Scientist: The target is small ribosomal subunit protein bS18 from the Parcubacteria group. Its site mixes oily side chains, which favor burial, with charged and polar ones, which need partners if they give up their water. How does an antibody Fv satisfy both?

The target sequence is: MDCYFCQRNIKEVDFKNTEVLKNFISGLGKIRPRRKTNLCAKHQRKFATAVKRARHIGLLSTQTK

The starting Fv is: VH: QVQLVQSGAEVKKPGASVKVSCKGSGYGFIMQFMHWVRQAPGQRLEWIGEILNFFLNTKYNQKFKGRVTLTVDISASTAYMELSSLRSEDTAVYYCARSPLGRGKILTLDIWGQGTLVTVSS VL: DVVMTQSPLSLPVTPGEPASISCRSSQSLLFRNRRNLLNWYLQKPGQSPQLLIYGASNRASGVPDRFSGSGSGTDFTLKISRVEAEDVGVYYCMQSRQVPDTFGQGTKVEIK

Here is the predicted structure of the unmutated complex.
Amino acid sequence: MDCYFCQRNIKEVDFKNTEVLKNFISGLGKIRPRRKTNLCAKHQRKFATAVKRARHIGLLSTQTK
Amino acid sequence: QVQLVQSGAEVKKPGASVKVSCKGSGYGFIMQFMHWVRQAPGQRLEWIGEILNFFLNTKYNQKFKGRVTLTVDISASTAYMELSSLRSEDTAVYYCARSPLGRGKILTLDIWGQGTLVTVSS
Amino acid sequence: DVVMTQSPLSLPVTPGEPASISCRSSQSLLFRNRRNLLNWYLQKPGQSPQLLIYGASNRASGVPDRFSGSGSGTDFTLKISRVEAEDVGVYYCMQSRQVPDTFGQGTKVEIK
């Protein structure tokens, strides 16, 4: 099934755009579930990958246990 | 009932800026994808741009060439459209509209605000 | 930009009679084989637009079944099987296949 990203032909999630990424992360630092993001599985995985990349290089510096 | 309520009419001089607010309310309202559309007197509807609430991803009609800025305050369930360097041809009713997002859904404008008249005159 | 052309621009009708509105796009609106990114809106006098039809042929919630949409690619039609007094207003088609989203000129439906 397609989502907004499919319909707008958005192929990648920019992991350097941390303001965007923060909207998909809860106060506990967990990635929001697909039910709340309304992304297709493909774009949800791309978002998750972008969050991991941003954390790896320090652009998203905060995680709570 | 979910609804979008916009800020009141504005009168501006050429060269000024205007910022229109669009507040969502009602049980179960989720501001996901907000569009802005305008209608000059006697003219067709004209798409201004869109902002995806969770991604803050924006797309703009190039006609406005950087004069428009779309923002969202998620905690207040309020979207904003700012249009700068106003011209007399910017006189129009400005609408916000929501597109629900979901797997298998296409983009639609299913809930519209009441409109905000912006008048630009010398 | 994708140009949306509606016909007719003015459509006076007698209550109880059918009405038909054409919308043509300058480029195909197909997204994936089955989906046309074409919606229809009605703007009643003094009101904001409201969604009638999405994806060329699907009625929005609460829209009476006298409204139907058809077409694919570049040619689309909105039909009202029996026009009622509450159906007056301006009908717009809108494409979302390519940014910027664009609307047709509008078709003013009125009771004669």

Colleague: Every structure and binding effect I describe is a computational prediction, not a measurement. Binder residues carry H: or L: for the heavy or light chain, and target residues have no prefix. Numbering runs sequentially along each chain.

Scientist: Could you assess whether H:p.Phe54Leu, in CDR-H2, makes a better or a worse binder?

Colleague: The starting design has no reliable pose, so the contacts of its residues, H:Phe54 included, are unknown. The prediction is neither; it stays comparable. Leucine keeps the position hydrophobic without a ring, and the pose remains uncertain.

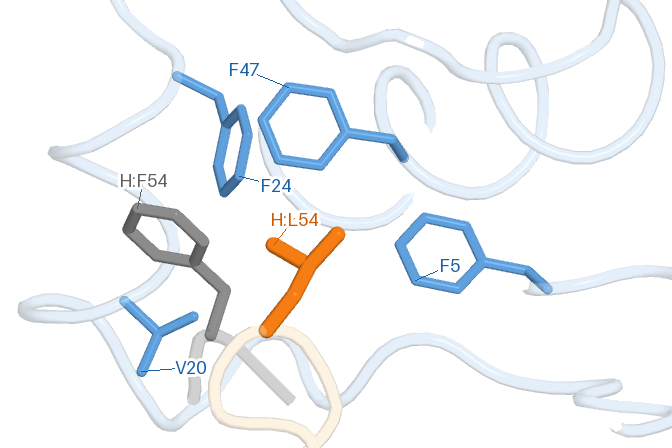
H:p.Phe54Leu near Phe5, Val20, Phe24 and Phe47, with the old binder overlaid on the new pose, the old side chain gray, the new one orange and target residues blue. These views use one predicted model apiece and draw its polar contacts as dashes; the description keeps to bonds found in a majority of the models.

Scientist: Weaker or stronger: the binder with H:p.Arg103Tyr, in CDR-H3?

Colleague: Neither, as modelled. The tyrosine only grazes Asn38, so trading a charge for a ring seems to add little useful contact.

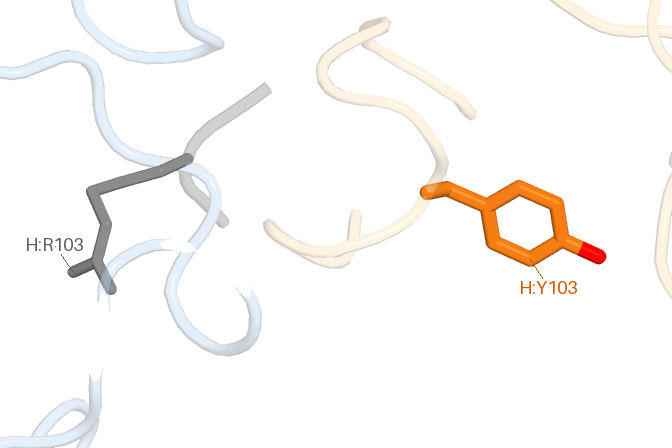
H:p.Arg103Tyr, with the old binder overlaid on the new pose and no target residue near enough to draw.

Scientist: Following H:p.Gly102Val, next door, how does the candidate compare with the best design so far?

Colleague: It is predicted to bind comparably. Valine finds no lasting partner on the target, which may be why the added bulk matters little.

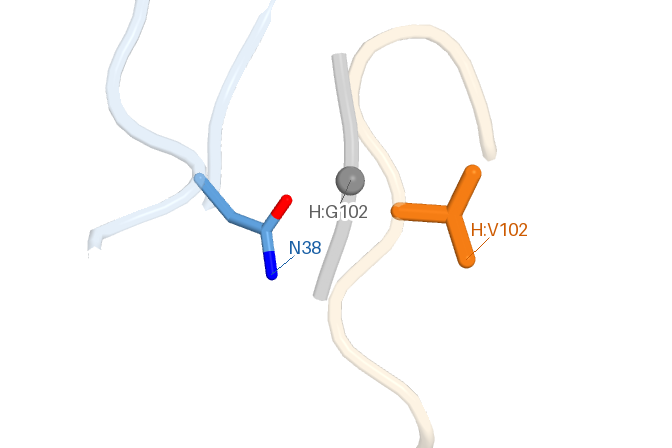
H:p.Gly102Val, shown with Asn38.

Scientist: Does L:p.Asp101His, in CDR-L3, make a better or a worse binder?

Colleague: A worse one, by prediction. There is no dependable pose to explain it, though losing a negative charge could be costly against a target so rich in lysine and arginine.

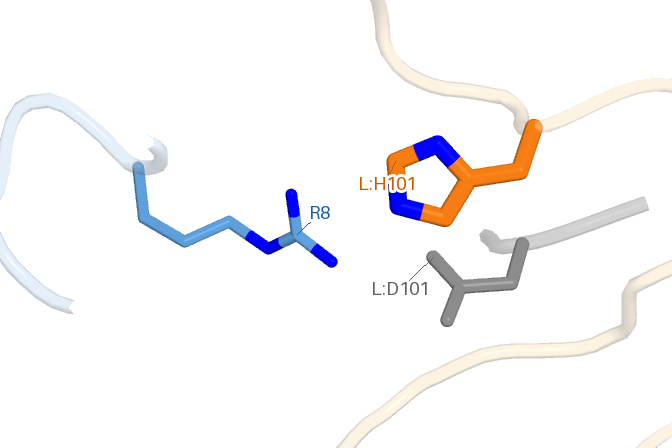
L:p.Asp101His, shown with Arg8.

Scientist: Is binding weaker or stronger with H:p.Leu107Thr, in CDR-H3?

Colleague: Computed binding is weaker. Threonine is smaller and more polar, so it may offer less surface to bury, but this pose is also too uncertain to tell.

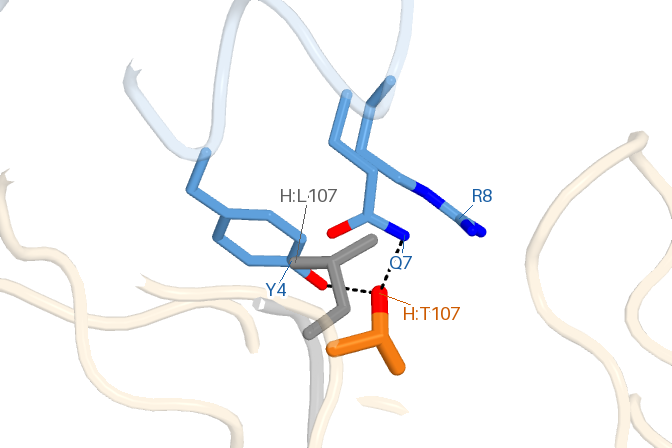
H:p.Leu107Thr near Tyr4, Gln7 and Arg8, with the old binder overlaid on the new pose.

Scientist: After H:p.Lys105Arg, in the same loop, how does the binder compare?

Colleague: It is expected to bind about as well. The substitution keeps a long, positive side chain, and the placement on the target stays unresolved.

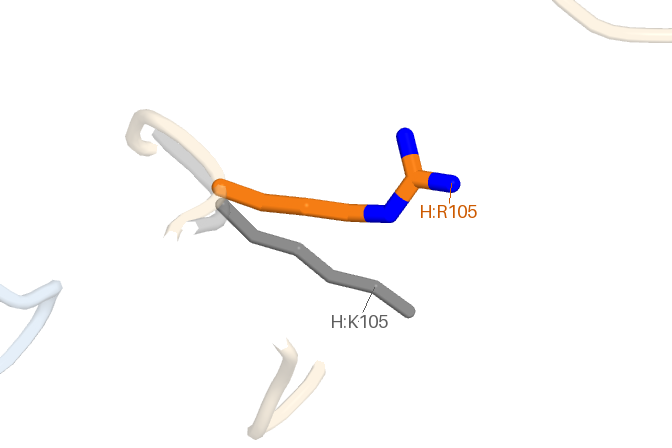
H:p.Lys105Arg, with the old binder overlaid on the new pose and no target residue within drawing range.

Scientist: Would you call the binder better or worse with H:p.Leu56Arg, in CDR-H2?

Colleague: Neither; predicted binding stays comparable, with no trustworthy pose to show why the charge is tolerated. The start remains the best design so far.

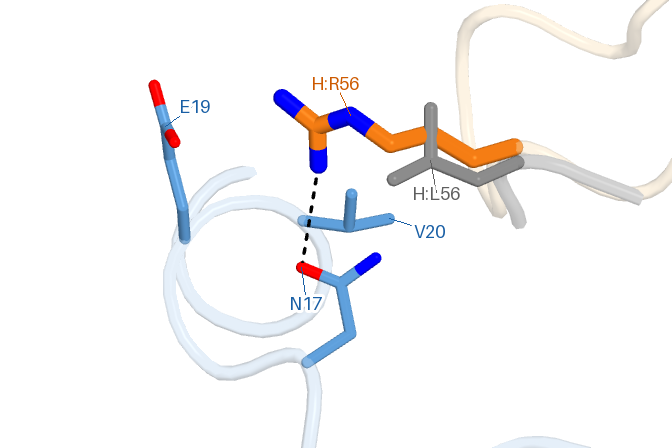
H:p.Leu56Arg near Asn17, Glu19 and Val20, with the old binder overlaid on the new pose.

Scientist: Weaker or stronger with the neighboring H:p.Asn57Phe?

Colleague: Stronger, in the prediction. There is now a defined pose, with the ring against Tyr4, Phe5, Ile10 and Val20. These form a hydrophobic patch, which probably suits phenylalanine better than a small polar amide. This candidate becomes the best design so far, and the substitution carries forward.

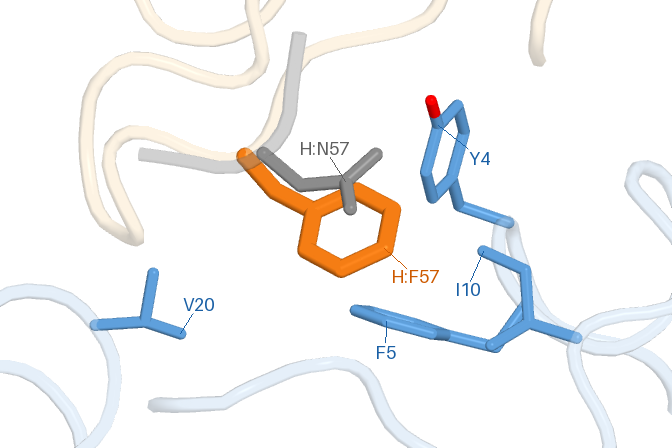
H:p.Asn57Phe, shown with Tyr4, Phe5, Ile10 and Val20.

Scientist: Following H:p.Met31Asn, in CDR-H1, how does the candidate compare with that design?

Colleague: The methionine has no consistent contact with the target. Modelled binding is comparable. Asparagine just brushes Asn38, suggesting a rim position where neither side chain contributes much.

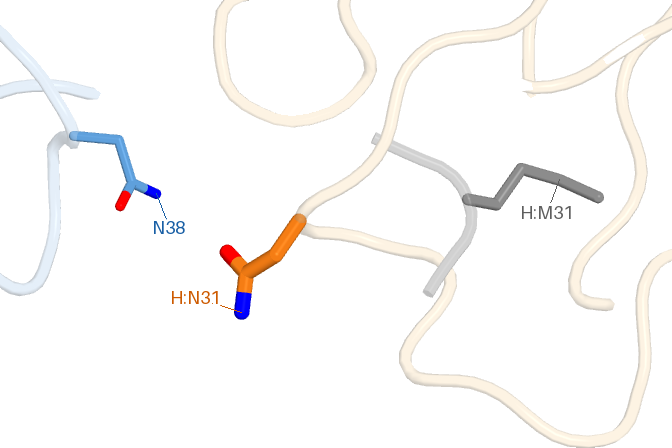
H:p.Met31Asn near Asn38, with the old binder overlaid on the new pose.

Scientist: Could you assess whether H:p.Glu50Tyr, in CDR-H2, gives a better or a worse binder?

Colleague: The glutamate lies against Tyr4, hydrogen-bonds to it and forms a salt bridge with Arg8. The candidate is predicted to be far worse, and its pose becomes unreliable. Tyrosine cannot supply the negative charge, and its ring may crowd the site.

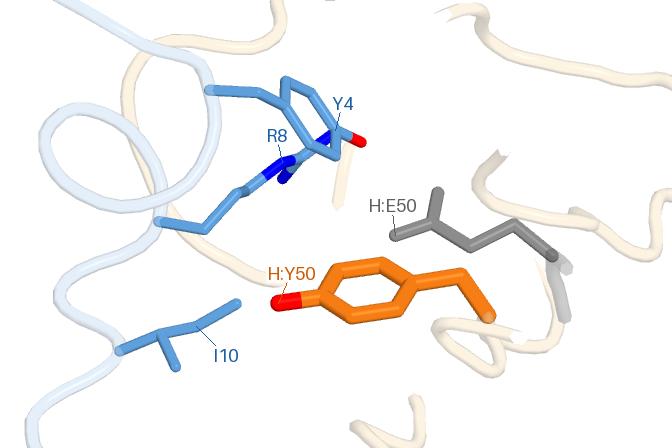
H:p.Glu50Tyr, shown with Tyr4, Arg8 and Ile10.

Scientist: Weaker or stronger: the binder with H:p.Arg103Ser?

Colleague: In the best design so far, this arginine rests on Met1. The computed answer is neither. Serine still reaches Met1, while H:Phe55 stops packing against Asn23. With tyrosine also tolerated earlier, the charge here seems dispensable in these designs.

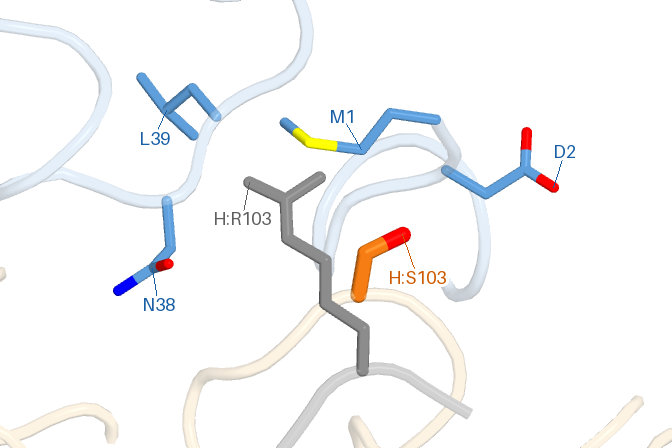
H:p.Arg103Ser, shown with Met1, Asp2, Asn38 and Leu39.

Scientist: How does binding compare following L:p.Arg32Gly, in CDR-L1?

Colleague: That arginine touches Cys6. The candidate is expected to bind comparably. Glycine keeps no stable contact, and H:Phe57 loses touch with Phe5, so those particular contacts appear to count for little here.

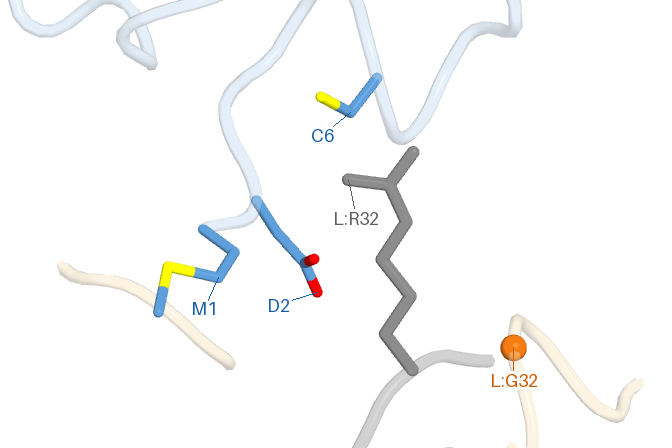
L:p.Arg32Gly, shown with Met1, Asp2 and Cys6.

Scientist: Does H:p.Glu50Lys turn this into a better or a worse binder?

Colleague: It replaces the glutamate that holds Tyr4 and Arg8. The prediction is a far worse binder, with no settled pose. Lysine would put a positive charge near Arg8, probably turning attraction into repulsion. Both replacements remove the carboxylate, which points to that group as what the site needs.

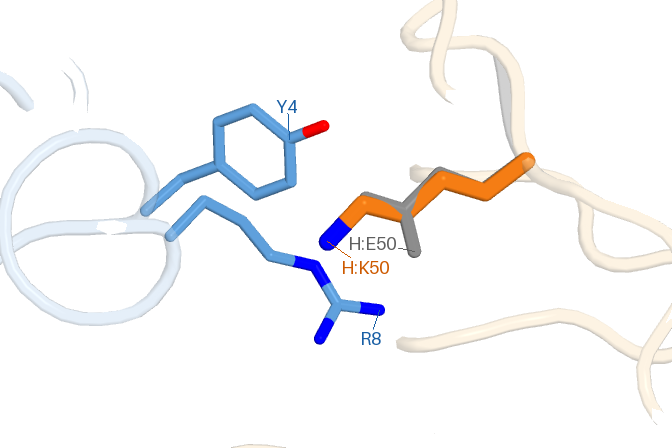
H:p.Glu50Lys near Tyr4 and Arg8, with the variant overlaid on the earlier design's pose.

Scientist: Is the binder weaker or stronger with H:p.Leu101Tyr, in CDR-H3?

Colleague: The leucine only skims Asn38. Predicted binding is far stronger. Tyrosine sits against Tyr4, Thr37 and Asn38 and hydrogen-bonds to the Thr37 backbone, so it plausibly satisfies both the oily and the polar parts of this spot. Elsewhere, H:Phe54 gains Asn23, and H:Arg103 gains Asn38 and Leu39. Packing of H:Ile106 on Cys3 and H:Leu107 on Arg8 is lost, as is a hydrogen bond from L:Arg35 to Gln7. The substitution joins H:Phe57 in the best design so far.

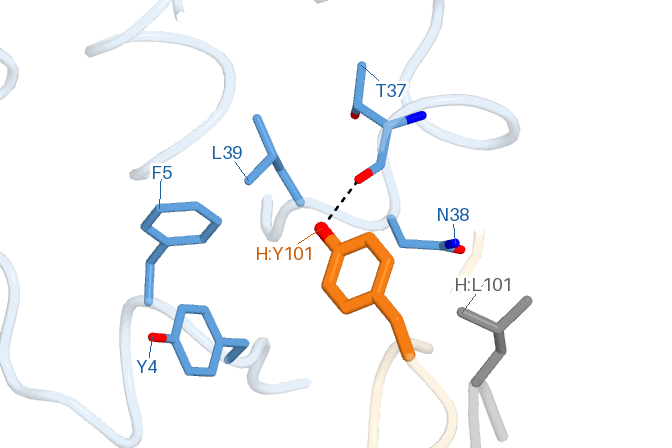
H:p.Leu101Tyr, shown with Tyr4, Phe5, Thr37, Asn38 and Leu39.

Scientist: Following H:p.Phe33Val, in CDR-H1, how does the candidate compare with that one?

Colleague: The phenylalanine leans on Tyr4. The candidate is modelled to bind far better. Valine keeps that contact, H:Leu52 now reaches Tyr4 too, and H:Phe54 exchanges Asn23 for Lys36 and Thr37. The smaller side chain may leave its neighbors room to settle against the target. This substitution also carries forward.

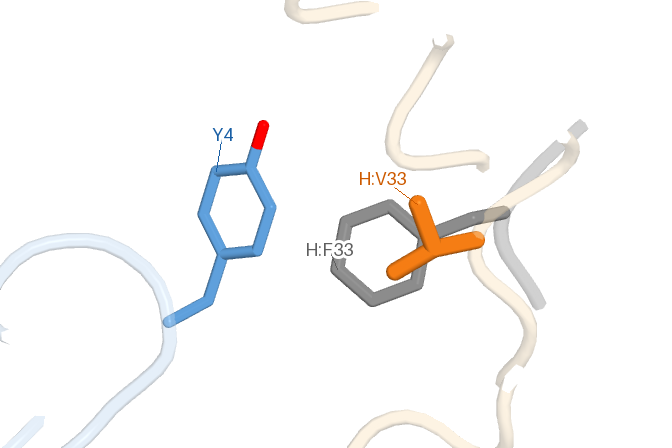
H:p.Phe33Val, shown with Tyr4.

Scientist: Could you assess whether H:p.Tyr101Ser makes that binder better or worse?

Colleague: The tyrosine spans Tyr4, Thr37 and Asn38 and bonds to the Thr37 backbone. Computed binding is far worse. Serine hydrogen-bonds to Asn38 but loses the ring's packing. H:Met31 gains Asn38 and H:Phe54 shifts from Lys36 to Asn23, while H:Phe55 loses its packing on Asn23 and H:Phe57 on Val20. Since leucine and serine both trail tyrosine, neither hydrophobic bulk nor a hydroxyl alone seems enough. Tyrosine stays.

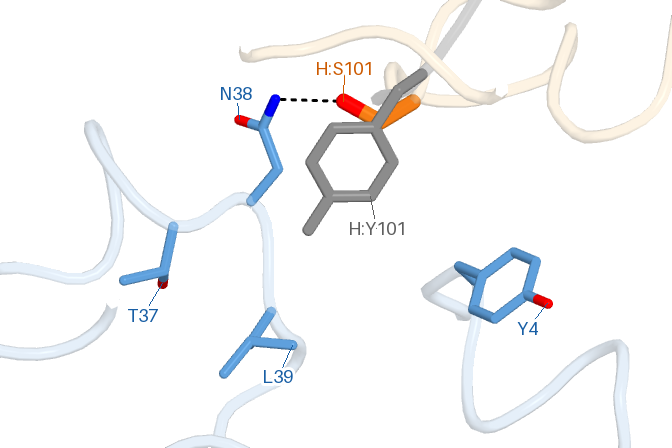
H:p.Tyr101Ser, shown with Tyr4, Thr37, Asn38 and Leu39.

Scientist: Weaker or stronger: the binder with H:p.Ile106Arg, in CDR-H3?

Colleague: The isoleucine makes only glancing contact with Gln7. The prediction is weaker. Yet arginine forms a salt bridge with Asp2, hydrogen-bonds to its backbone and lies along Cys3, Tyr4 and Gln7. New hydrogen bonds also link L:Arg35 to Gln7 and the L:Arg97 backbone to Asn9. Meanwhile, H:Arg103 loses its Asn38 contact and its bond to the Arg34 backbone, though it escapes that residue's like charge. The contacts do not readily explain the result; stripping water from the new charge may cost more than they repay.

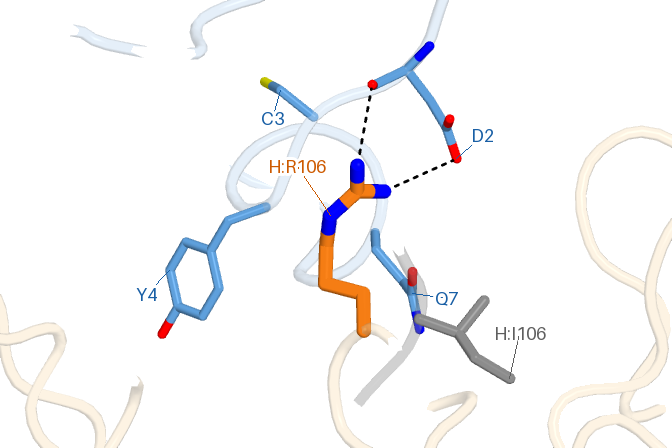
H:p.Ile106Arg, shown with Asp2, Cys3, Tyr4 and Gln7.

Scientist: Which design is best overall?

Colleague: The one with H:p.Phe33Val/p.Asn57Phe/p.Leu101Tyr. It is predicted to bind far better than the start, with a confidently modelled interface.

Its sequence is: VH: QVQLVQSGAEVKKPGASVKVSCKGSGYGFIMQVMHWVRQAPGQRLEWIGEILNFFLFTKYNQKFKGRVTLTVDISASTAYMELSSLRSEDTAVYYCARSPYGRGKILTLDIWGQGTLVTVSS VL: DVVMTQSPLSLPVTPGEPASISCRSSQSLLFRNRRNLLNWYLQKPGQSPQLLIYGASNRASGVPDRFSGSGSGTDFTLKISRVEAEDVGVYYCMQSRQVPDTFGQGTKVEIK

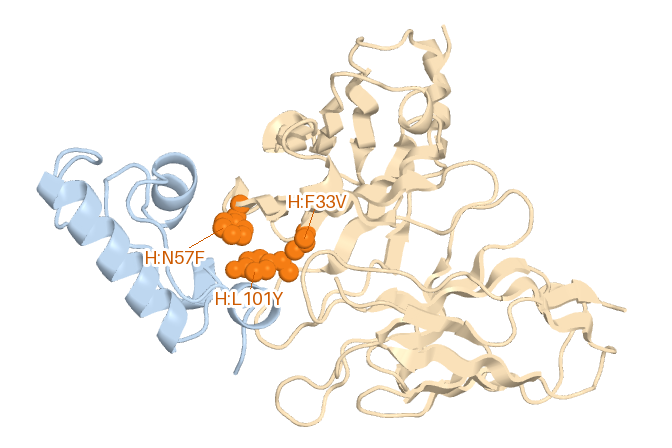
The whole final complex, with the target pale blue, the binder pale orange and the side chains that differ from the start as orange spheres.

Scientist: What does this target want from a binder?

Colleague: The predictions favor a close-fitting hydrophobic surround for Tyr4. That means phenylalanine at H:57, which also covers Phe5, Ile10 and Val20, tyrosine at H:101, which reaches the Thr37 backbone, and a compact valine at H:33. H:Leu52 and H:Leu107 add to the enclosure. Nearby, H:Phe55 covers a patch including Phe5, Val20, Phe24 and Phe47, though no candidate tests it.

They also favor acidic partners for Arg8. In the final model, both H:Glu50 and L:Asp101 form salt bridges with it, and H:Leu107 lies along Tyr4, Gln7 and Arg8. In hindsight, that may explain the losses with L:p.Asp101His and H:p.Leu107Thr.

Positions H:31, H:54, H:56, H:102, H:103, H:105 and L:32 tolerate the substitutions tried, at least in the designs where they are made. The predictions argue against removing either acid, shrinking H:Tyr101 or H:Leu107 to a small polar residue, keeping a bulky phenylalanine at H:33, or placing arginine at H:106, however attractive its added contacts look.